Student: The target is an ATPase dynein-related AAA domain-containing protein from the Terrabacteria group, possibly just one domain. How does the starting nanobody sit on it?

Target: MGGVPVLLWGDPGIGKSSLMRAVANARQARAEIVIGSVREPGDFAGLPLRTEQGMVMLPPRWATDLKPDDLLGLDEITTAPPAVQAALLGVVLDRKVGDHELPDGVQIVAAANPRACPEGGP

Starting nanobody: QVQLVESGGGLVQAGGSLRLSCAASESLSNINFMGWFRQAPGPEREFVATILLGGGITYYRNSVKGRFTISRDNAKNTVYLQMNNMKPEDTAVYYCAAFNLAELVNGEKIKYWGQGTQVTVSS

Structure prediction before any mutation:
């Protein structure tokens, strides 16, 4: 019974995004799906804006539109460019996008990647 | 098969410094990050610091920023954690880990851990 996960694994964004949306729908919550392979670092680290009080990192609209208990789905993040993966650290570890804190209860989920098989087995 | 070996732990007085190292037994071609977690007496391992293996970008827990520095030597598949101005609350078993970003989101799925090295900071 090991064939189904391999099949889903081969189709980037397909099925995984629908599954994440189905989970959100079952919880009666909104889903925001972010596909890392087509995003840029500023989409997560924010855009700098000069103000009277100094520089702030302006969050993108998708982040400011999140509401409490929404699902934030991160898809294709392990194939994203290294700079995008690094920008995502703040989102994952500190729940921030630029200077914007994610609302309480936002659940962050990511697609799991299988690890490569260990070398050298019979 | 990746094996991670930590070294450099021990006893240090508050305000002192220690340097941890973590050597990987082979190249990490499908892993993007190496980093450190720690576990004080209590139930949870907490994130300390990580470095992006492909670009050298670093990220730190707020409580260690400015005191700890993570670095790497790609030729030796080794990362280092320089811990300066240590405090009693830094006392813990420190674990090296190797992972990708999706595993970090689901921390329980990180599969590559070192065996841990004890760090004790006396006042």
């Amino acid at each position: 019974m090991g064939g189904v996960p391999v099949l889903l694994w081969g189709d980037p964004g397909i099925g995984k995004s629908s599954l994440m949306r189905a989970v959100a729908n079952a919880r009666q919550a909104r889903a925001e799906i972010v596909i890392g392979s087509v995003r840029e670092p500023g989409d997560f680290a924010g855009l700098p804006l000069r103000t009277e009080q100094g520089m702030v990192m302006l969050p993108p609209r998708w982040a400011t539109d999140l509401k409490p208990d929404d699902l934030l789905g991160l898809d294709e993040i392990t194939t994203a460019p290294p700079a995008v993966q690094a920008a995502l650290l703040g989102v994952v570890l500190d729940r921030k996008v630029g200077d914007h804190e994610l609302p309480d209860g936002v659940q962050i989920v990511a697609a799991a990647n299988p690890r490569a098989c260990p070398e050298g087995g019979p | 098969q990746v094996q991670l070996v930590e070294s450099g732990g021990g006893l240090v007085q508050a305000g002192g410094s220690l340097r941890l190292s973590c050597a990987a037994s082979e190249s990490l071609s499908n892993i993007n990050f190496m980093g450190w977690f720690r576990q004080a007496p209590g139930p949870e391992r907490e994130f300390v610091a990580t470095i992006l293996l492909g670009g050298g970008i670093t990220y730190y827990r707020n409580s260690v920023k400015g005191r700890f520095t993570i670095s790497r030597d790609n030729a030796k598949n080794t990362v280092y954690l320089q811990m300066n101005n240590m405090k009693p609350e830094d006392t813990a078993v420190y674990y090296c880990a190797a992972f990708n970003l999706a595993e970090l989101v689901n921390g329980e799925k990180i599969k590559y851990w070192g065996q841990g090295t004890q760090v004790t900071v006396s006042s």

Tutor: All structures and binding effects here are computed, not measured. Numbering is sequential along each chain. The nanobody covers a largely hydrophobic helical face, with Phe33, Phe47, Thr50 and Tyr59 gathered around target Leu89 and Leu93. In CDR3, Leu101, Leu104 and Val105 extend this patch, while Glu103 forms a salt bridge with target Arg115.

Student: What happens with p.Tyr59His and p.Glu103Lys in the binder?

Tutor: The mutant scores far below the starting design, with no reliable placement. Tyr59, in CDR2, originally lies across target Leu89, Gly90 and Leu93 and hydrogen-bonds to Asp94. Histidine is shorter, and Lys103 could repel target Arg115, so either might be responsible.

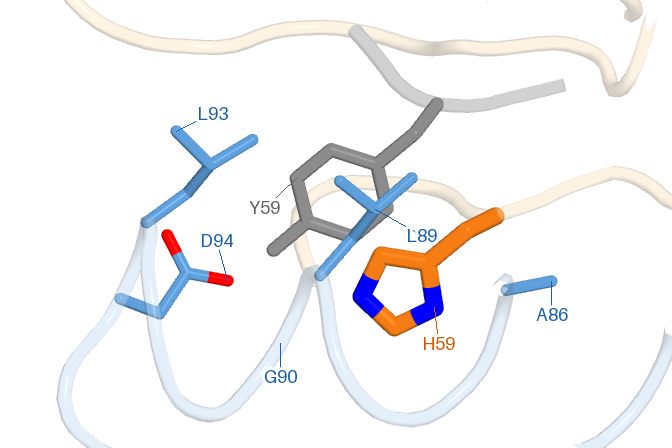
p.Tyr59His near target Leu89, Leu93 and Asp94, with the old side chain gray, the new orange and target residues blue. Each close-up shows one of several predicted models, with close polar atoms joined by dashes; a bond that most other predictions lack is treated as absent in the text.

Student: And p.Tyr59Leu alone?

Tutor: It scores far below the start, and its pose is uncertain. Leucine is hydrophobic but lacks the flat ring and the hydroxyl that reaches target Asp94, which suggests greasiness is not enough.

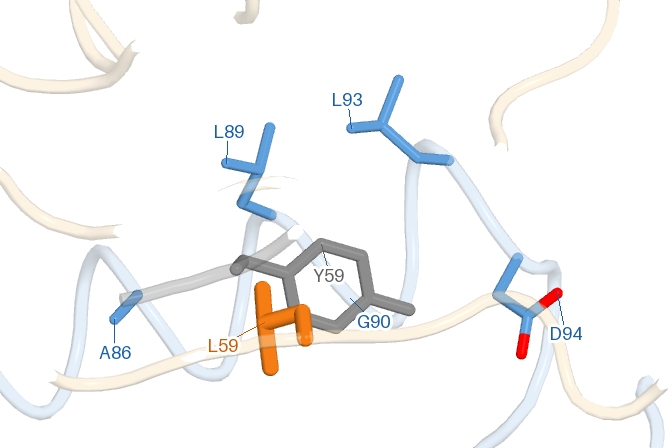
p.Tyr59Leu near target Leu89, Leu93 and Asp94.

Student: What about p.Thr50Val in CDR2?

Tutor: This scores below the start, without a dependable pose. Thr50 touches target Leu89, and valine has nearly the same shape, so the lost hydroxyl may matter.

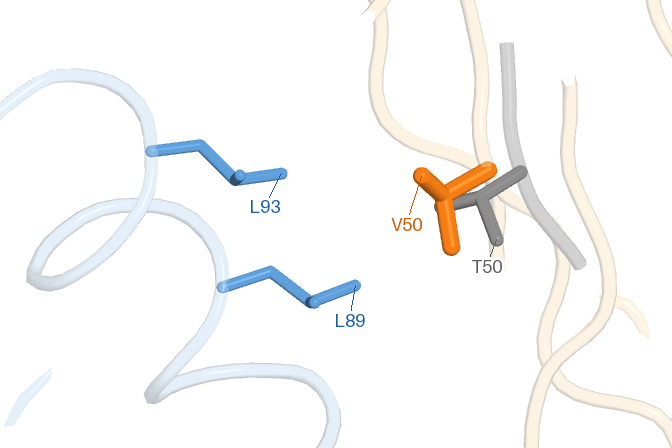
p.Thr50Val beside target Leu89 and Leu93.

Student: How does p.Leu104Lys fare?

Tutor: Far below the start, with no settled binding mode. Leu104 rests against target Val92 and Leu93, where burying a charge would probably be costly.

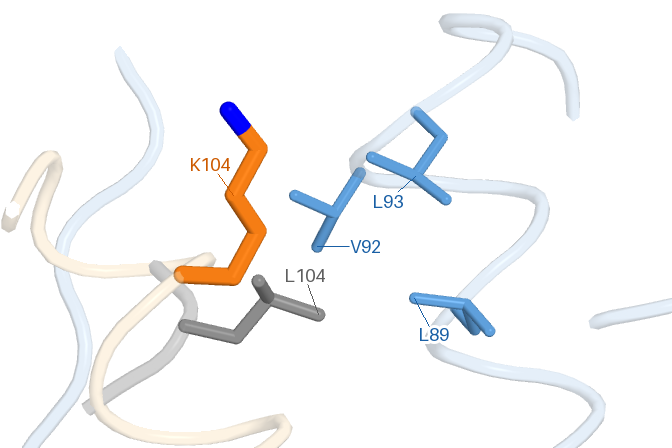
p.Leu104Lys beside target Leu89, Val92 and Leu93.

Student: What of p.Phe33His with p.Val105Leu?

Tutor: The pair scores far below the start and cannot be placed reliably. Phe33, in CDR1, meets target Gln85 and Leu89, while Val105 nestles against target Val92 and the strand from Ile108 to Ala110. Histidine adds polarity and leucine bulk, and either could disturb the fit.

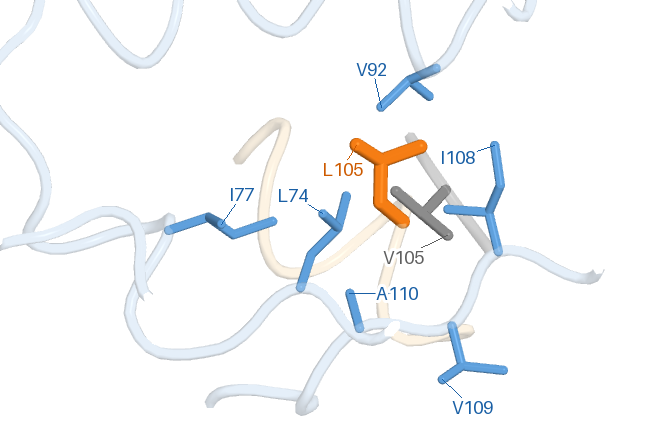
p.Val105Leu, overlaid on the earlier pose, near target Val92, Ile108 and Ala110.

Student: And p.Phe33Tyr with p.Leu104Phe?

Tutor: That mutant scores far below the start, its pose unresolved. Both side chains grow, so crowding against the target's Leu89 or Val92 and Leu93 is plausible.

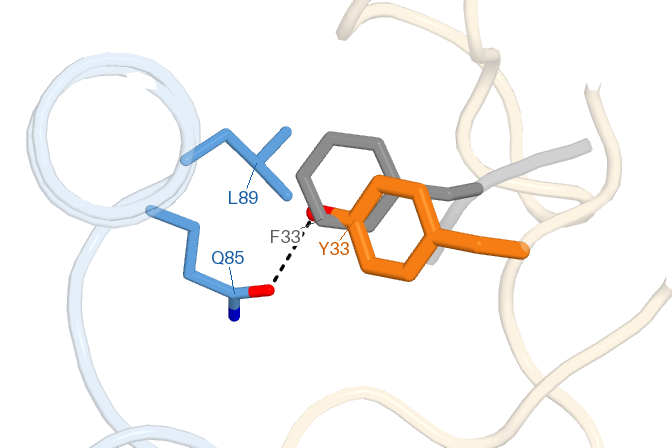
p.Phe33Tyr beside target Gln85 and Leu89.

Student: What does p.Tyr59Ala do with p.Tyr112Asp?

Tutor: Together they score far below the start, with no trustworthy pose. Alanine removes the ring covering the target helix. Tyr112, in CDR3, has no lasting target contact, but its replacement could contribute too.

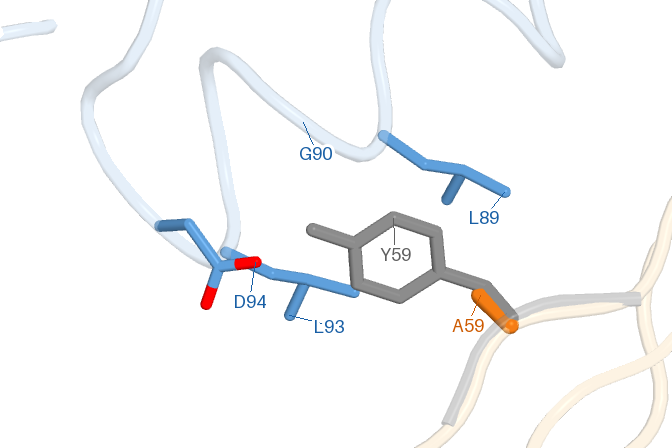
p.Tyr59Ala, overlaid on the earlier pose, near target Leu89, Leu93 and Asp94.

Student: How about p.Ile57Tyr in CDR2?

Tutor: It scores above the start and becomes the current lead. Isoleucine contacts only target Ala86, whereas tyrosine also reaches Leu89. The broad ring probably covers more of the helix over that small alanine.

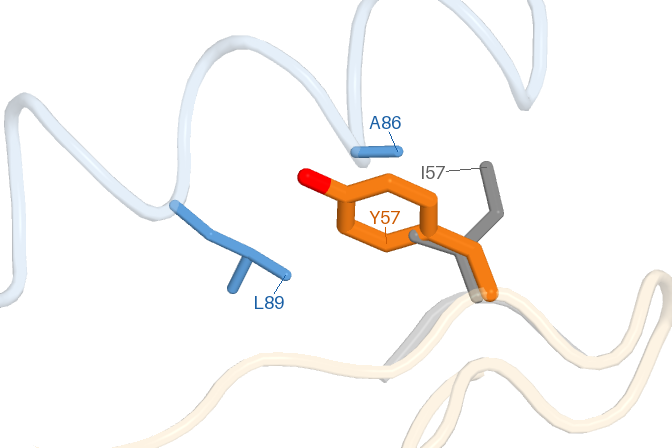
p.Ile57Tyr beside target Ala86 and Leu89.

Student: Suppose that lead gains p.Leu101Ile and p.Lys109Leu?

Tutor: The mutant scores above it, and both substitutions carry forward. Ile101 keeps leucine's contacts with target Ile77, Gln85 and Leu88, adding Thr78 and Leu89. Further along CDR3, Lys109 only grazes target Leu7, while Leu109 settles against it. Both plausibly improve hydrophobic packing, though their shares cannot be separated.

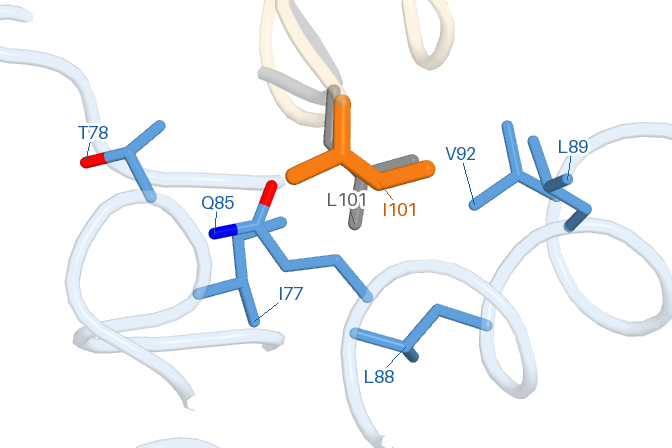
p.Leu101Ile among target Ile77, Thr78, Gln85, Leu88 and Leu89.

Student: What about p.Thr50Ser?

Tutor: It scores far below the current lead. Without threonine's methyl group, the contact with target Leu89 nearly vanishes. Since valine also loses ground, this position seems to need both methyl and hydroxyl.

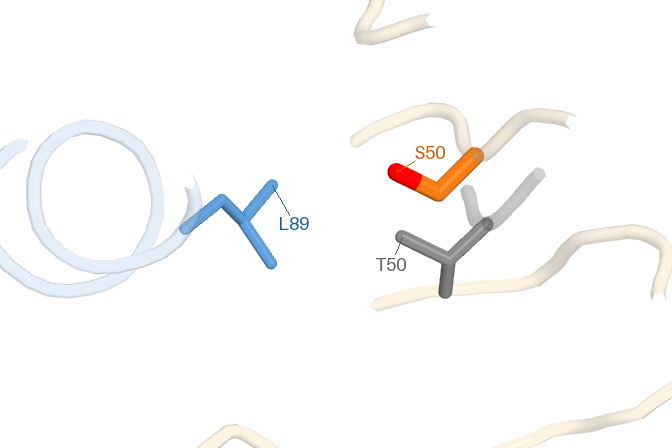
p.Thr50Ser beside target Leu89.

Student: And p.Tyr112Arg?

Tutor: This scores far below the lead. Neither side chain holds onto the target, yet the pose shifts. Binder Tyr57 leaves target Leu89 for Pro82, Tyr59 loses packing against Asp94, and Ile101 loses Gln85. Framework Phe37 and Phe47 gain target Leu93 and Asp94, respectively. The effect appears indirect.

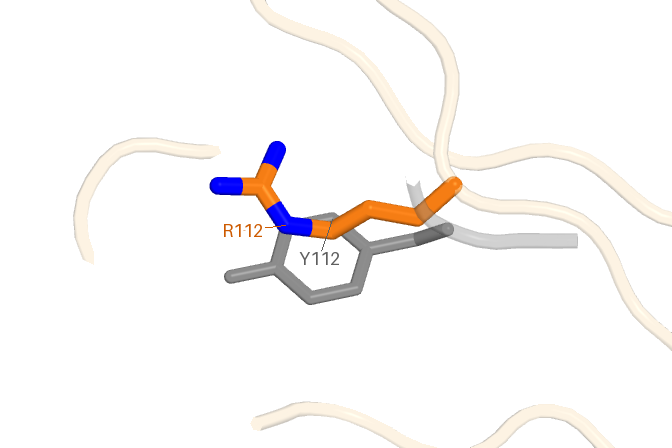
p.Tyr112Arg, with the old binder overlaid on the new pose and no target residue close enough to draw.

Student: What happens with p.Tyr112Trp?

Tutor: It scores far below the lead, leaving the pose in doubt. Target contacts don't explain this. Perhaps tyrosine supports the shape of CDR3 in a way neither tryptophan nor arginine can.

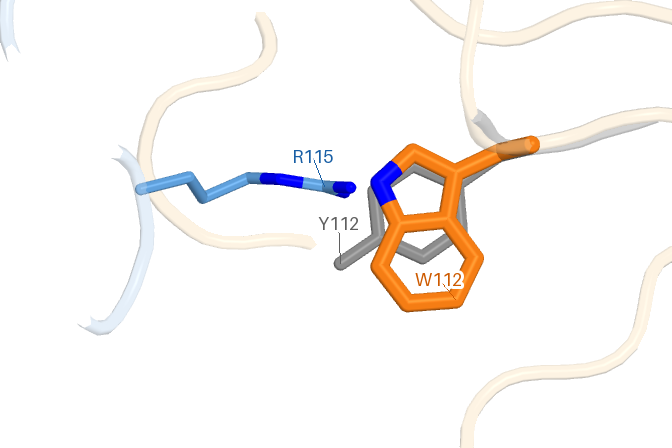
p.Tyr112Trp, overlaid on the earlier pose, near target Arg115.

Student: How do p.Val105Asn and p.Lys111Asp fare?

Tutor: They score far below the lead, with no convincing placement. Asparagine brings a polar amide to the hydrophobic spot by target Val92 and Ile108, a likely cost. Lys111 has no persistent target contact, but reversing its charge may also matter.

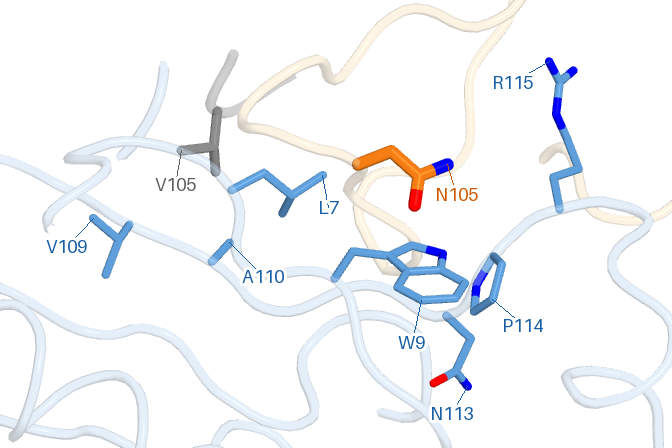
p.Val105Asn, overlaid on the earlier pose, near target Leu7, Val109 and Ala110.

Student: And p.Tyr59Glu with p.Tyr112Glu?

Tutor: That combination scores far below the lead, and no pose is dependable. Glu59 would trade ring packing and a hydrogen bond for a negative charge near target Asp94. Position 112 is sensitive by itself, so the blame is unclear.

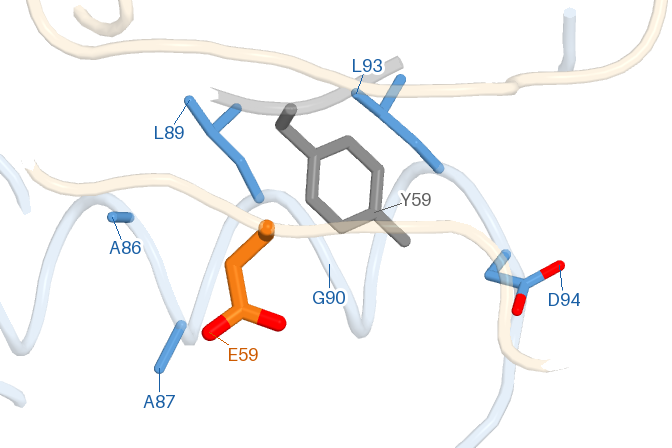
p.Tyr59Glu near target Leu89, Leu93 and Asp94.

Student: What about p.Gly55Ala with p.Gly107Leu?

Tutor: This mutant scores above the lead and replaces it. Neither glycine has a regular target contact. Ala55, in CDR2, just brushes target Pro82, while Leu107, in CDR3, makes no lasting contact. Binder Tyr57 exchanges target Leu89 for Pro82 and Ala83. Replacing glycines may steady the loops, but neither substitution can be credited alone.

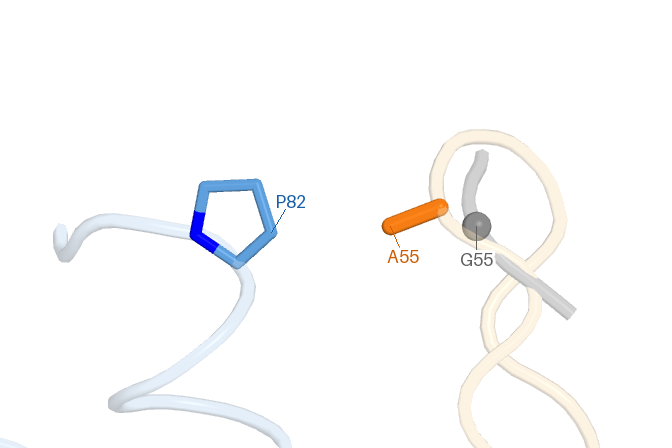
p.Gly55Ala beside target Pro82.

Student: What comes of p.Phe33Leu with p.Asn106Asp?

Tutor: It scores about level with the current lead, which stays. Leu33 keeps target Leu89 but loses Gln85, which binder Leu52 picks up, perhaps compensating. In CDR3, position 106 swaps a faint contact with target Pro5 for one with Val6.

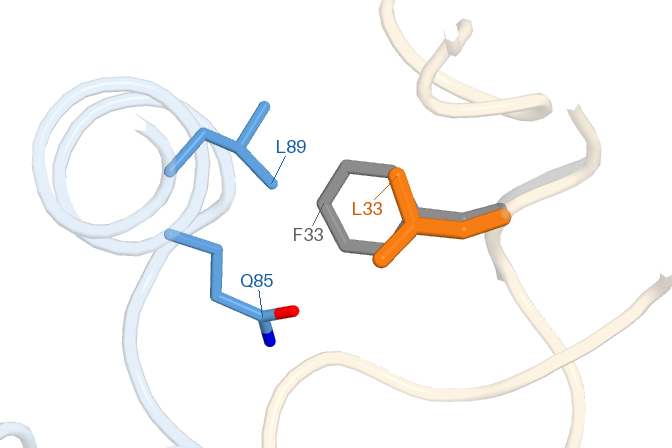
p.Phe33Leu beside target Gln85 and Leu89.

Student: And p.Tyr59Leu with p.Asn106Asp?

Tutor: The pair scores below the lead. Leu59 retains target Leu89 and Leu93 but loses Gly90 and Asp94, including the hydrogen bond. Asp106 sits more firmly against target Pro5, apparently too little to compensate.

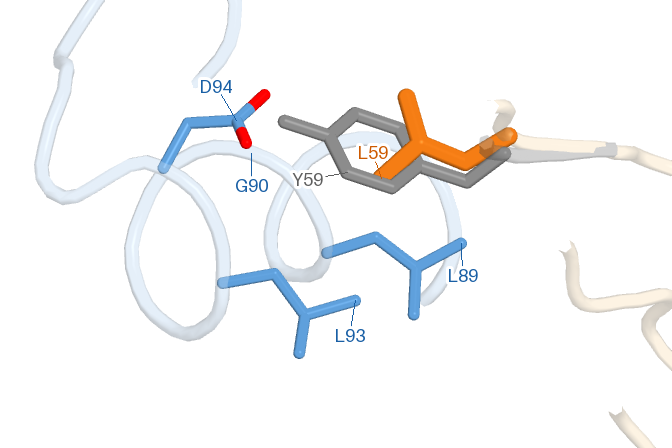
p.Tyr59Leu near target Leu89, Gly90, Leu93 and Asp94.

Student: Which design is best overall?

Tutor: The one carrying p.Gly55Ala, p.Ile57Tyr, p.Leu101Ile, p.Gly107Leu and p.Lys109Leu. It scores far above the start, with a confidently predicted interface.

Final nanobody: QVQLVESGGGLVQAGGSLRLSCAASESLSNINFMGWFRQAPGPEREFVATILLGAGYTYYRNSVKGRFTISRDNAKNTVYLQMNNMKPEDTAVYYCAAFNIAELVNLELIKYWGQGTQVTVSS

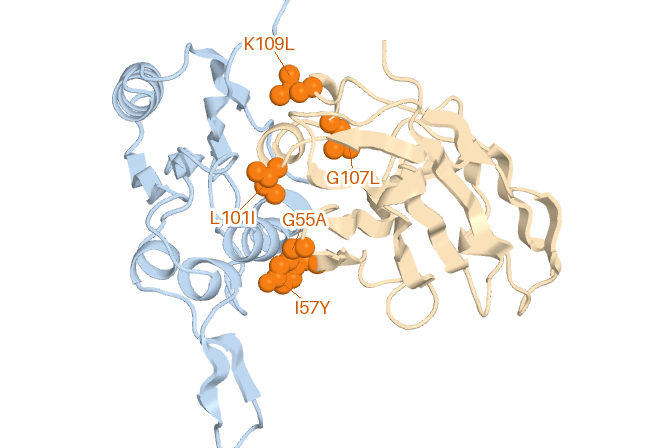
The final complex, with the target pale blue, the binder pale orange and side chains that differ from the start as orange spheres.

Student: What does this target want from a binder?

Tutor: The predictions favor close hydrophobic cover of its helical face. Binder Tyr59 supplies a ring over target Leu89 and Leu93 and a hydroxyl for Asp94. Thr50 fits against target Leu89, and Tyr57 covers Pro82, Ala83 and Ala86. Position 33 appears to suit phenylalanine or leucine.

In CDR3, they favor aliphatic side chains: Ile101 by target Ile77 and Leu88, Leu104 by Val92 and Leu93, Val105 by Ile108 and Ala110, and Leu109 by Leu7. Ala55 and Leu107 help as a pair.

They argue against replacing Tyr59 or Thr50, putting charge at 104 and, less certainly, adding polarity or bulk to the snug positions 33 and 105. They also favor keeping Tyr112, even though it has no lasting hold on the target.